# Fitting a minibinder to a HEPN AbiU2-like domain

How does a small protein hold on to a surface that is partly oily and partly charged? This site on a HEPN AbiU2-like domain-containing protein from Pseudomonadota sets isoleucine, methionine and proline beside arginines, lysine and aspartates. A binder has to cover the nonpolar groups while leaving the charges either water or a suitable partner.

The target sequence: MSEEKLKKLLGRTADLHKAVQTHVCNLNPFEDCRSQVSFQAGLLSLEHATGAFVLINSNLLPSAYALMRPQYESLVRGIWVLHTANDSWVEKLGKPLTVETARRANEGPMLAEMLKGLEASSTAPQGIVGQLKEYRDVTWKALNSYAHGGLHPMARTVSGYPAQLSYDVVRNSNAVVALTTQLLSILTGDPRHMNPVRKLHVEFADCLPIVGYR

The starting minibinder, 65 residues long: MKKLKPIFVFEYNLEEDGEEKAKEVEKKVKEIVEKYKGKYKVELRKHKDEDGYTDFIIRVLLEED

The binder meets the target mainly through its three strands and their loops. Its V9 and I57 lie against target L82 and I186, respectively, while acidic side chains face target R198, K199 and R214.

Every statement about binding here comes from a prediction, and the structures too are computed rather than measured. Each candidate is made from the running best and compared with it.

## K5→L and Y53→Q

Binder K5, on strand 1, forms a salt bridge with target D87, and Y53, on strand 3, rests against target R198. What happens when they become leucine and glutamine?

The candidate ranks far lower, and its position on the target is uncertain. Losing either the charge pair or the aromatic cover for arginine could be responsible.

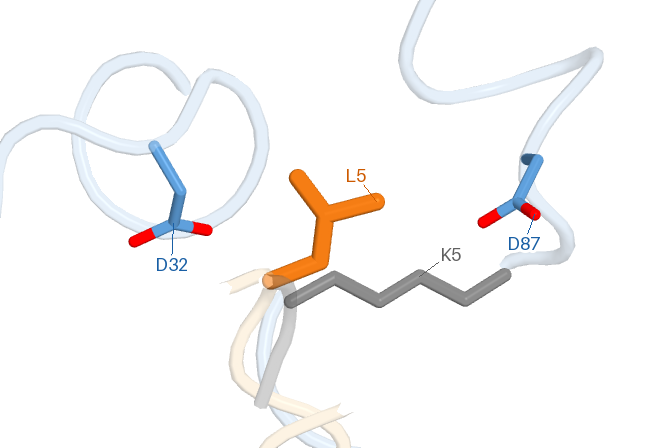
K5→L laid onto the earlier pose near target D32 and D87, with the old side chain gray, the new one orange and target residues blue. Each close-up shows one of several predicted models, with close polar atoms joined by dashes; the text goes by what most predictions agree on, which may be fewer bonds.

## D17→Y

In a binder loop, D17 pairs with the positive charge of target R214. Can tyrosine take its place?

This swap ranks far lower, with no dependable placement from which to read new contacts. Tyrosine is neutral, so the missing salt bridge may contribute, as may the changed shape.

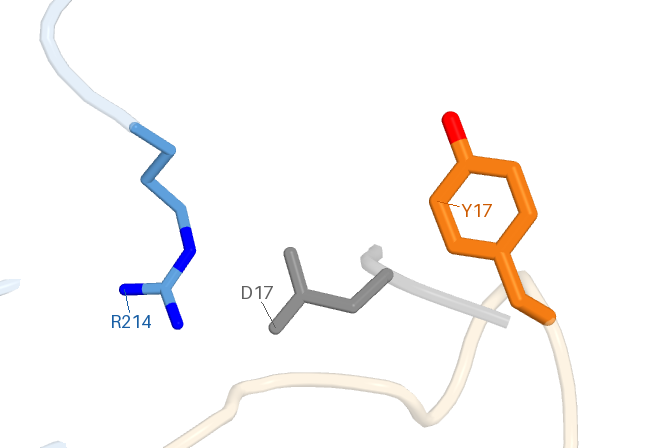
D17→Y overlaid on the earlier pose beside target R214.

## E16→L and R45→Y

The binder's loop residue E16 bridges to target R198 and R214. Its R45, on strand 2, pairs with target D190, touches P191 and hydrogen-bonds to the G189 backbone. How do leucine and tyrosine fare here?

Together they rank far lower and leave the binding arrangement unresolved. Each removes a charge that complements the target, a plausible cost that cannot be divided between them.

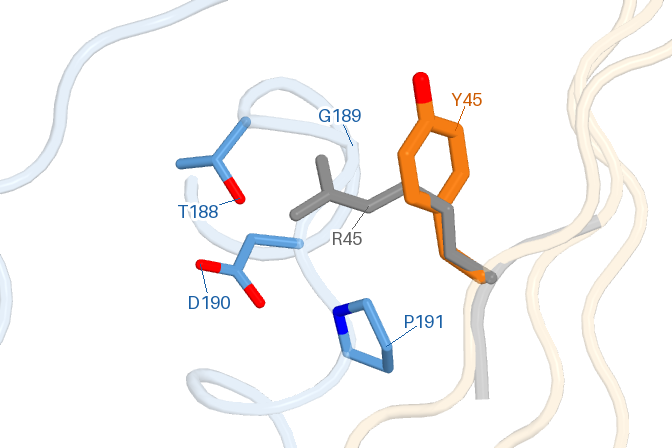
R45→Y on the earlier pose, near target G189, D190 and P191.

## H47→F

Binder H47, on strand 2, lies against target P191 and R192. Is phenylalanine's ring interchangeable with histidine's?

Phenylalanine ranks far lower, and the modelled complex is unreliable. Histidine's smaller size or polarity may suit this spot, but the original contacts do not explain so large a drop.

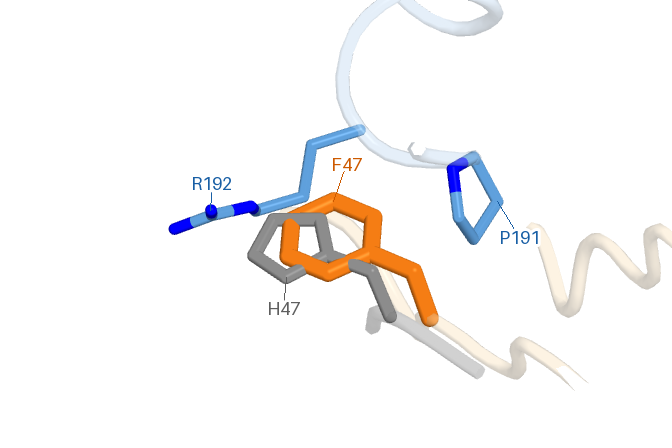
H47→F beside target P191 and R192.

## I57→V

From strand 3, binder I57 covers target I186, G189, D190 and P191. What does trimming it to valine do?

The result ranks far lower, without a trustworthy pose. Valine keeps the branching and nonpolar character but has one carbon less, suggesting that isoleucine's reach helps fill the space against this target loop.

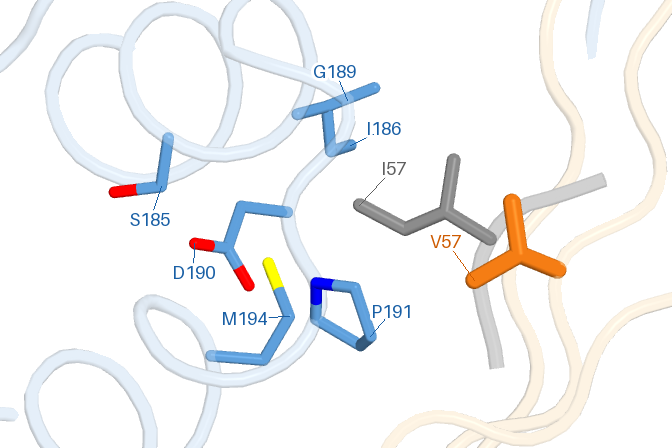
I57→V set on the earlier pose among target I186, G189, D190, P191 and M194.

## N13→D and D55→V

Binder N13, on strand 1, only grazes target R198 and R214, while D55, on strand 3, touches target M194 and pairs with R198. What if position 13 gains an aspartate as 55 becomes valine?

Although net charge is preserved, the candidate ranks far lower and cannot be placed with confidence. The exact location of the acid may matter, though neither swap is tested alone.

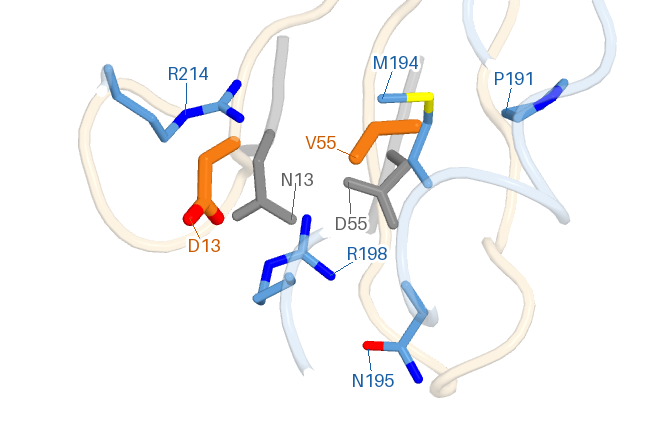
D55→V and N13→D on the earlier pose, with target M194, R198 and R214.

## E16→I

Binder E16 lies along target R198 and forms salt bridges with it and R214. Can nonpolar isoleucine serve instead?

It ranks far lower, and no clear docking arrangement emerges. The starting interface appears to depend on this loop's charge pairing, which a hydrocarbon cannot supply.

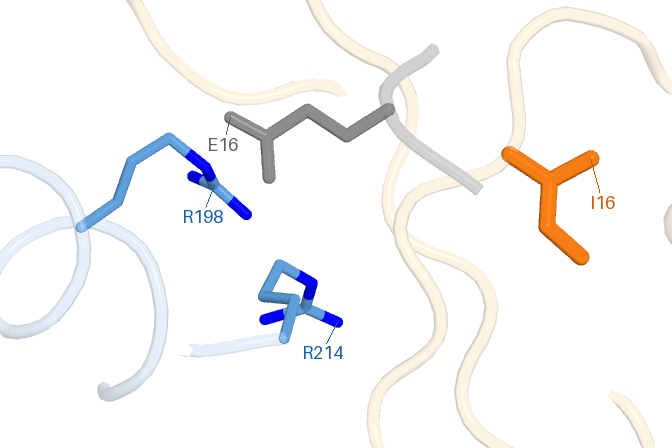
E16→I superimposed on the earlier pose near target R198 and R214.

## D17→Y and F56→N

Binder D17 pairs with target R214, and F56, on strand 3, has only marginal contact with target P191. Does tyrosine at 17 behave differently alongside asparagine at 56?

This pair also ranks far lower, with its pose in doubt. D17→Y produces such a drop by itself, so we learn little about F56→N.

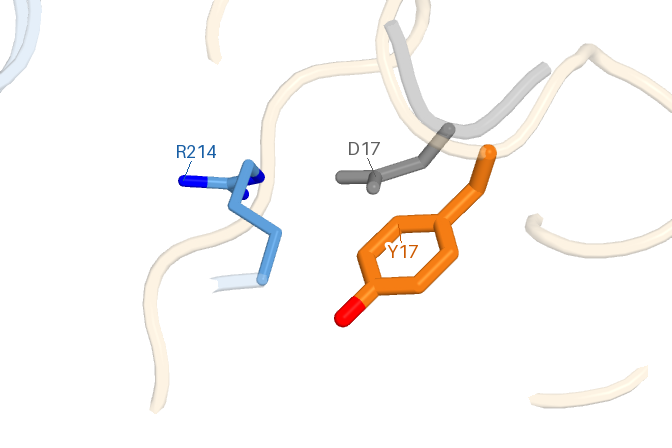
D17→Y placed on the earlier pose next to target R214.

## D17→E

Suppose binder D17, the partner of target R214, keeps its charge but grows by one methylene. How does glutamate compare?

Even this conservative swap ranks far lower and gives no reliable geometry. Charge alone seems insufficient: the starting loop may need aspartate's short reach or its backbone preferences, which tyrosine also lacks.

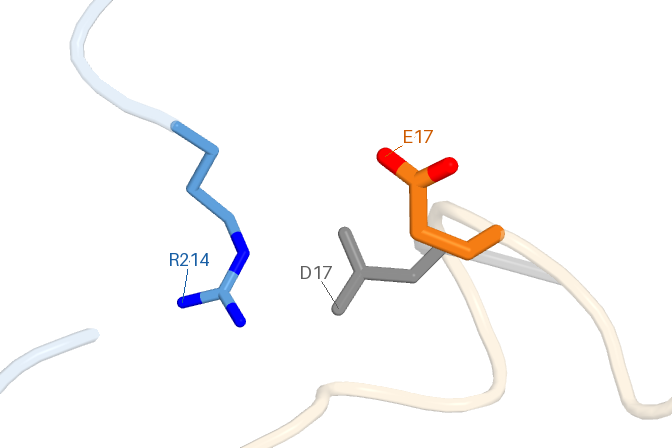
D17→E overlaid on the earlier pose beside target R214.

## E11→Y

Binder E11, on strand 1, lies against target I186 and M194 while forming a salt bridge with R214. What follows from exchanging it for tyrosine?

The candidate ranks higher and becomes the running best. Y11 gives up the salt bridge, keeps contact with I186 and M194, and hydrogen-bonds to target R198. An aromatic ring probably suits these nonpolar neighbours better than a carboxylate, which is costly to strip of water, while the hydroxyl still offers arginine a partner.

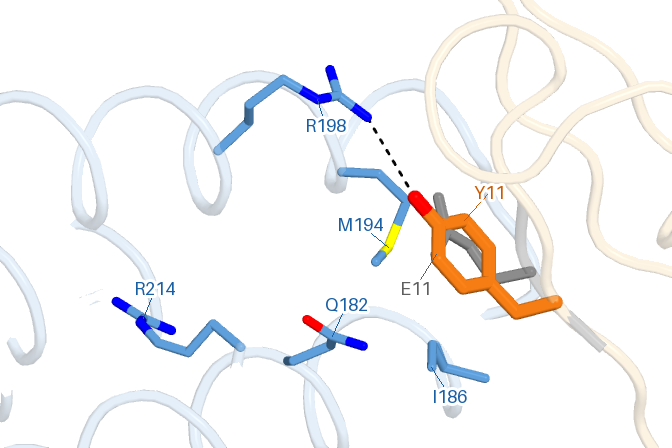
E11→Y among target I186, M194, R198 and R214.

## P6→L and I58→V

Binder P6, on strand 1, touches target F30 and D32, whereas I58, on strand 3, has no persistent target contact. With Y11 in place, what do leucine at 6 and valine at 58 bring?

The pair ranks higher, and both swaps join the running best. L6 rests against F30, and its backbone hydrogen-bonds to D32; V58 still has no steady partner on the target. Binder V9 gains contact with target I186 and binder R59 with target G189, while binder I57 leaves I186.

Unlike proline, leucine has a backbone NH to donate, which may explain the new bond. Still, the gain belongs to the swaps jointly.

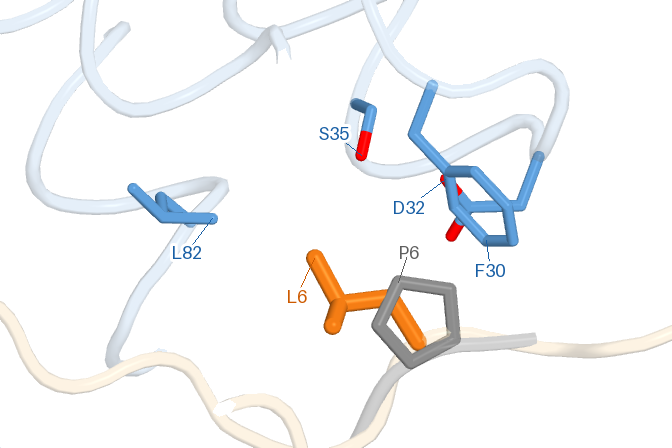
P6→L near target F30, D32, S35 and L82.

## E16→I with L6, Y11 and V58

In the running best, binder E16 bridges to target R198 alone. How does isoleucine fare in this setting?

It ranks about the same and is not kept. I16 scarcely reaches R198, and binder Y11 loses its hydrogen bond to that arginine. The same swap is very costly in the starting design, so the revised strands probably make the interface less reliant on this loop.

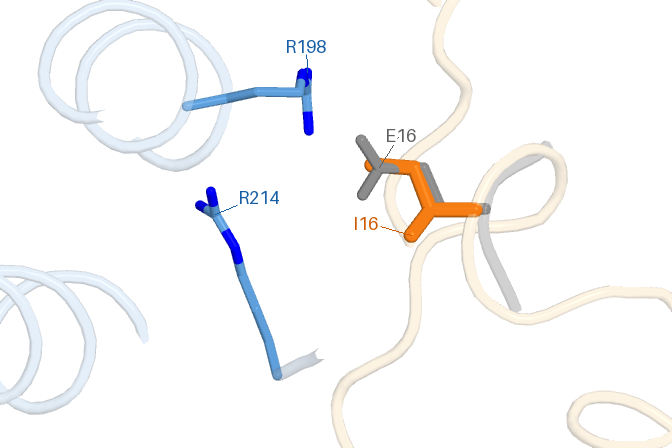
E16→I beside target R198 and R214.

## E16→I and K46→E

Binder E16 pairs with target R198, while K46, on strand 2, just brushes target P191. What if isoleucine at 16 comes with a charge reversal at 46?

The ranking hardly moves, and the running best stands. I16 and E46 only skim R198 and P191, respectively, and binder Y11 again loses its hydrogen bond. That bond appears dispensable here, hinting that Y11 contributes mainly through its ring.

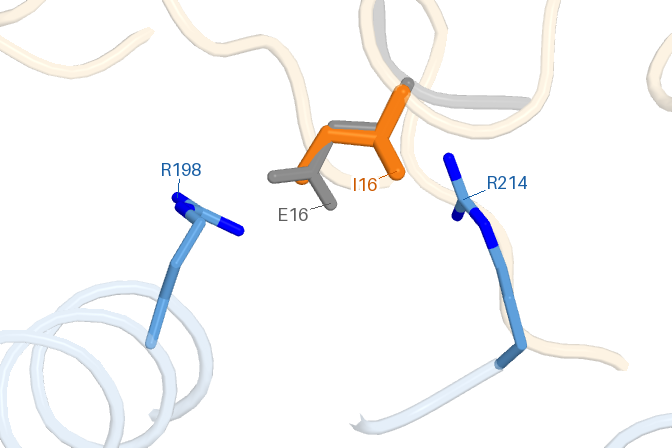
E16→I with target R198 and R214.

## K46→E

Taken alone, what does glutamate do in place of binder K46, at the fringe of target P191?

This candidate ranks about level and is set aside. E46 remains peripheral, while binder F10 shifts from target T123 to P125. Neither charge at 46 has a salt-bridge partner on the target, which likely explains the indifference.

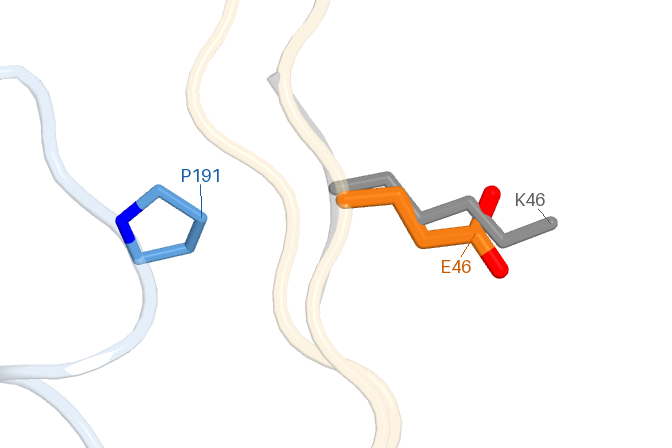
K46→E near target P191.

## I57→Q

Binder I57 now sits against target G189, D190, P191 and M194. Does polar glutamine suit this stretch?

Glutamine ranks lower, so isoleucine stays. Q57 hydrogen-bonds to the backbone of target I186 and still touches G189, but gives up D190, P191 and M194. Strand 1 changes too: binder L6 loses target F30 and its backbone bond to D32, and binder V9 loses I186. Binder K5, L6 and Y11 gain close contact with target D87, D32 and P125, respectively.

Taken with the valine result, this suggests that nonpolar filling matters more here than an added hydrogen bond.

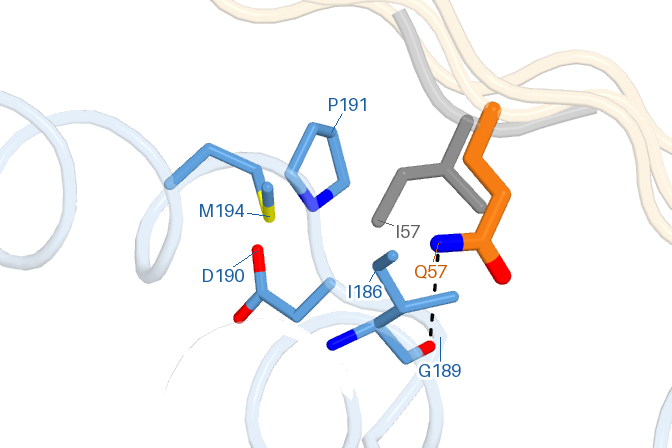
I57→Q among target I186, G189, D190, P191 and M194.

## D17→W and D55→L

Binder D17 now makes only glancing contact with target R214, while D55 still touches target M194 and pairs with R198. What comes of tryptophan at 17 and leucine at 55?

The candidate ranks far lower, with no credible placement. As with valine at 55, losing the salt bridge to R198 is a reasonable suspect, but a bulky tryptophan in the loop could also be responsible.

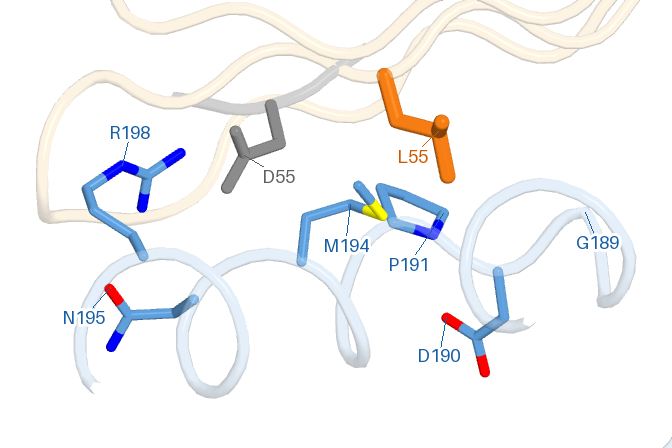
D55→L laid onto the earlier pose near target P191, M194, N195 and R198.

## R45→N

In the running best, binder R45 leans on target P191 without its original salt bridge. How does the shorter, neutral asparagine compare?

The two rank about equally, and arginine is retained. N45 keeps the P191 contact and hydrogen-bonds to the backbone of target G189, while binder I57 regains target I186. A positive charge at 45 seems unnecessary in this setting.

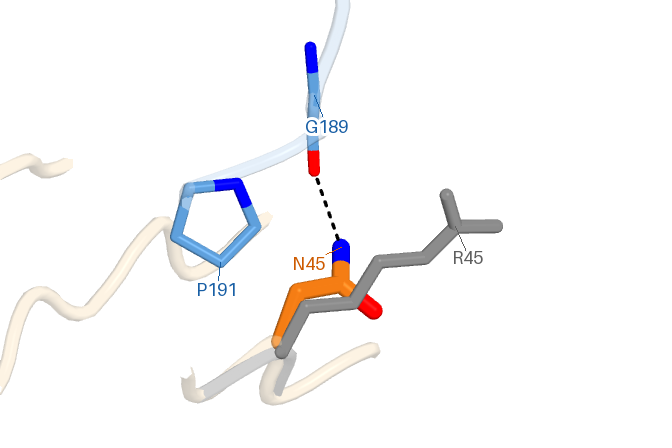
R45→N beside target G189 and P191.

## I7→V and K46→E

Binder I7, on strand 1, makes no lasting target contact, and K46 hardly meets target P191. What happens with valine and glutamate, respectively?

The rank is essentially unchanged, and neither swap is carried forward. V7 finds no steady partner and E46 stays marginal, consistent with both lying outside the working interface.

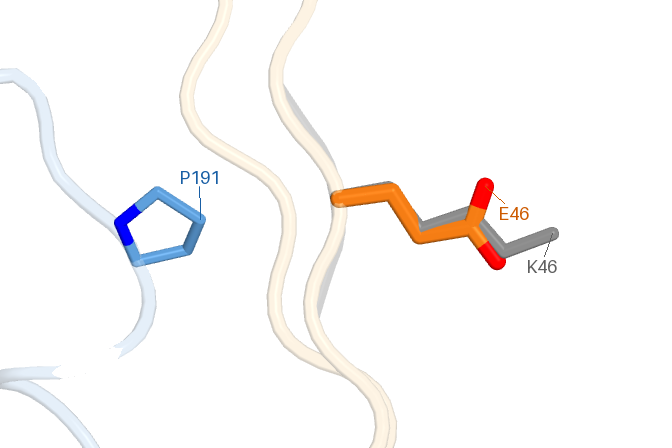
K46→E next to target P191.

## The design with P6→L, E11→Y and I58→V

The overall best carries these three swaps. It ranks far higher than the start, and its interface is predicted with confidence.

Its sequence: MKKLKLIFVFYYNLEEDGEEKAKEVEKKVKEIVEKYKGKYKVELRKHKDEDGYTDFIVRVLLEED

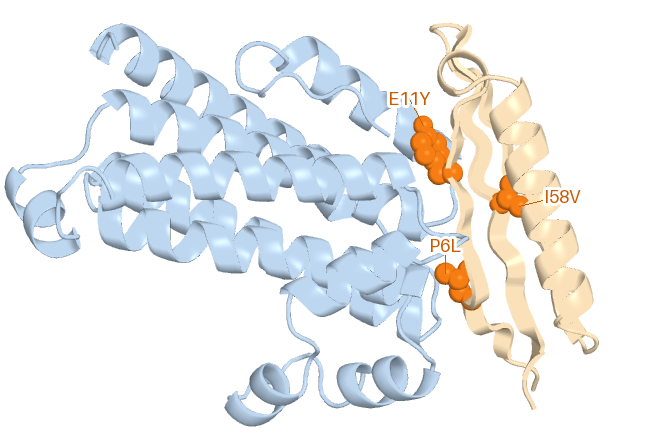
The whole final complex, with the target pale blue, the binder pale orange and the side chains from P6→L, E11→Y and I58→V as orange spheres.

## What does this target want from a binder?

The predictions favor nonpolar cover for target I186, P191 and M194. At binder position 11, that means tyrosine over glutamate. At 57, it means isoleucine, avoiding both smaller valine and polar glutamine. Binder V9 extends the cover to target L82, and L6 offers a side chain to target F30 and a backbone bond to D32, although its benefit is seen only together with V58.

Around this patch, the modelled interface is polar. Binder D49 and D55 pair with target R198, and binder E50 and D51 with target K199. Of these, only D55 is varied, always alongside another swap, but keeping it acidic is the cautious choice. Histidine is favored over phenylalanine at binder position 47, and aspartate is safest at 17, where every candidate with a replacement ranks far lower.

Once L6, Y11 and V58 are present, binder positions 7, 16, 45 and 46 tolerate the swaps tried, with no clear gain in predicted binding. Such freedom can depend on the rest of the interface, so the predictions favor keeping the loop's charge pairs until the strands fit the target well.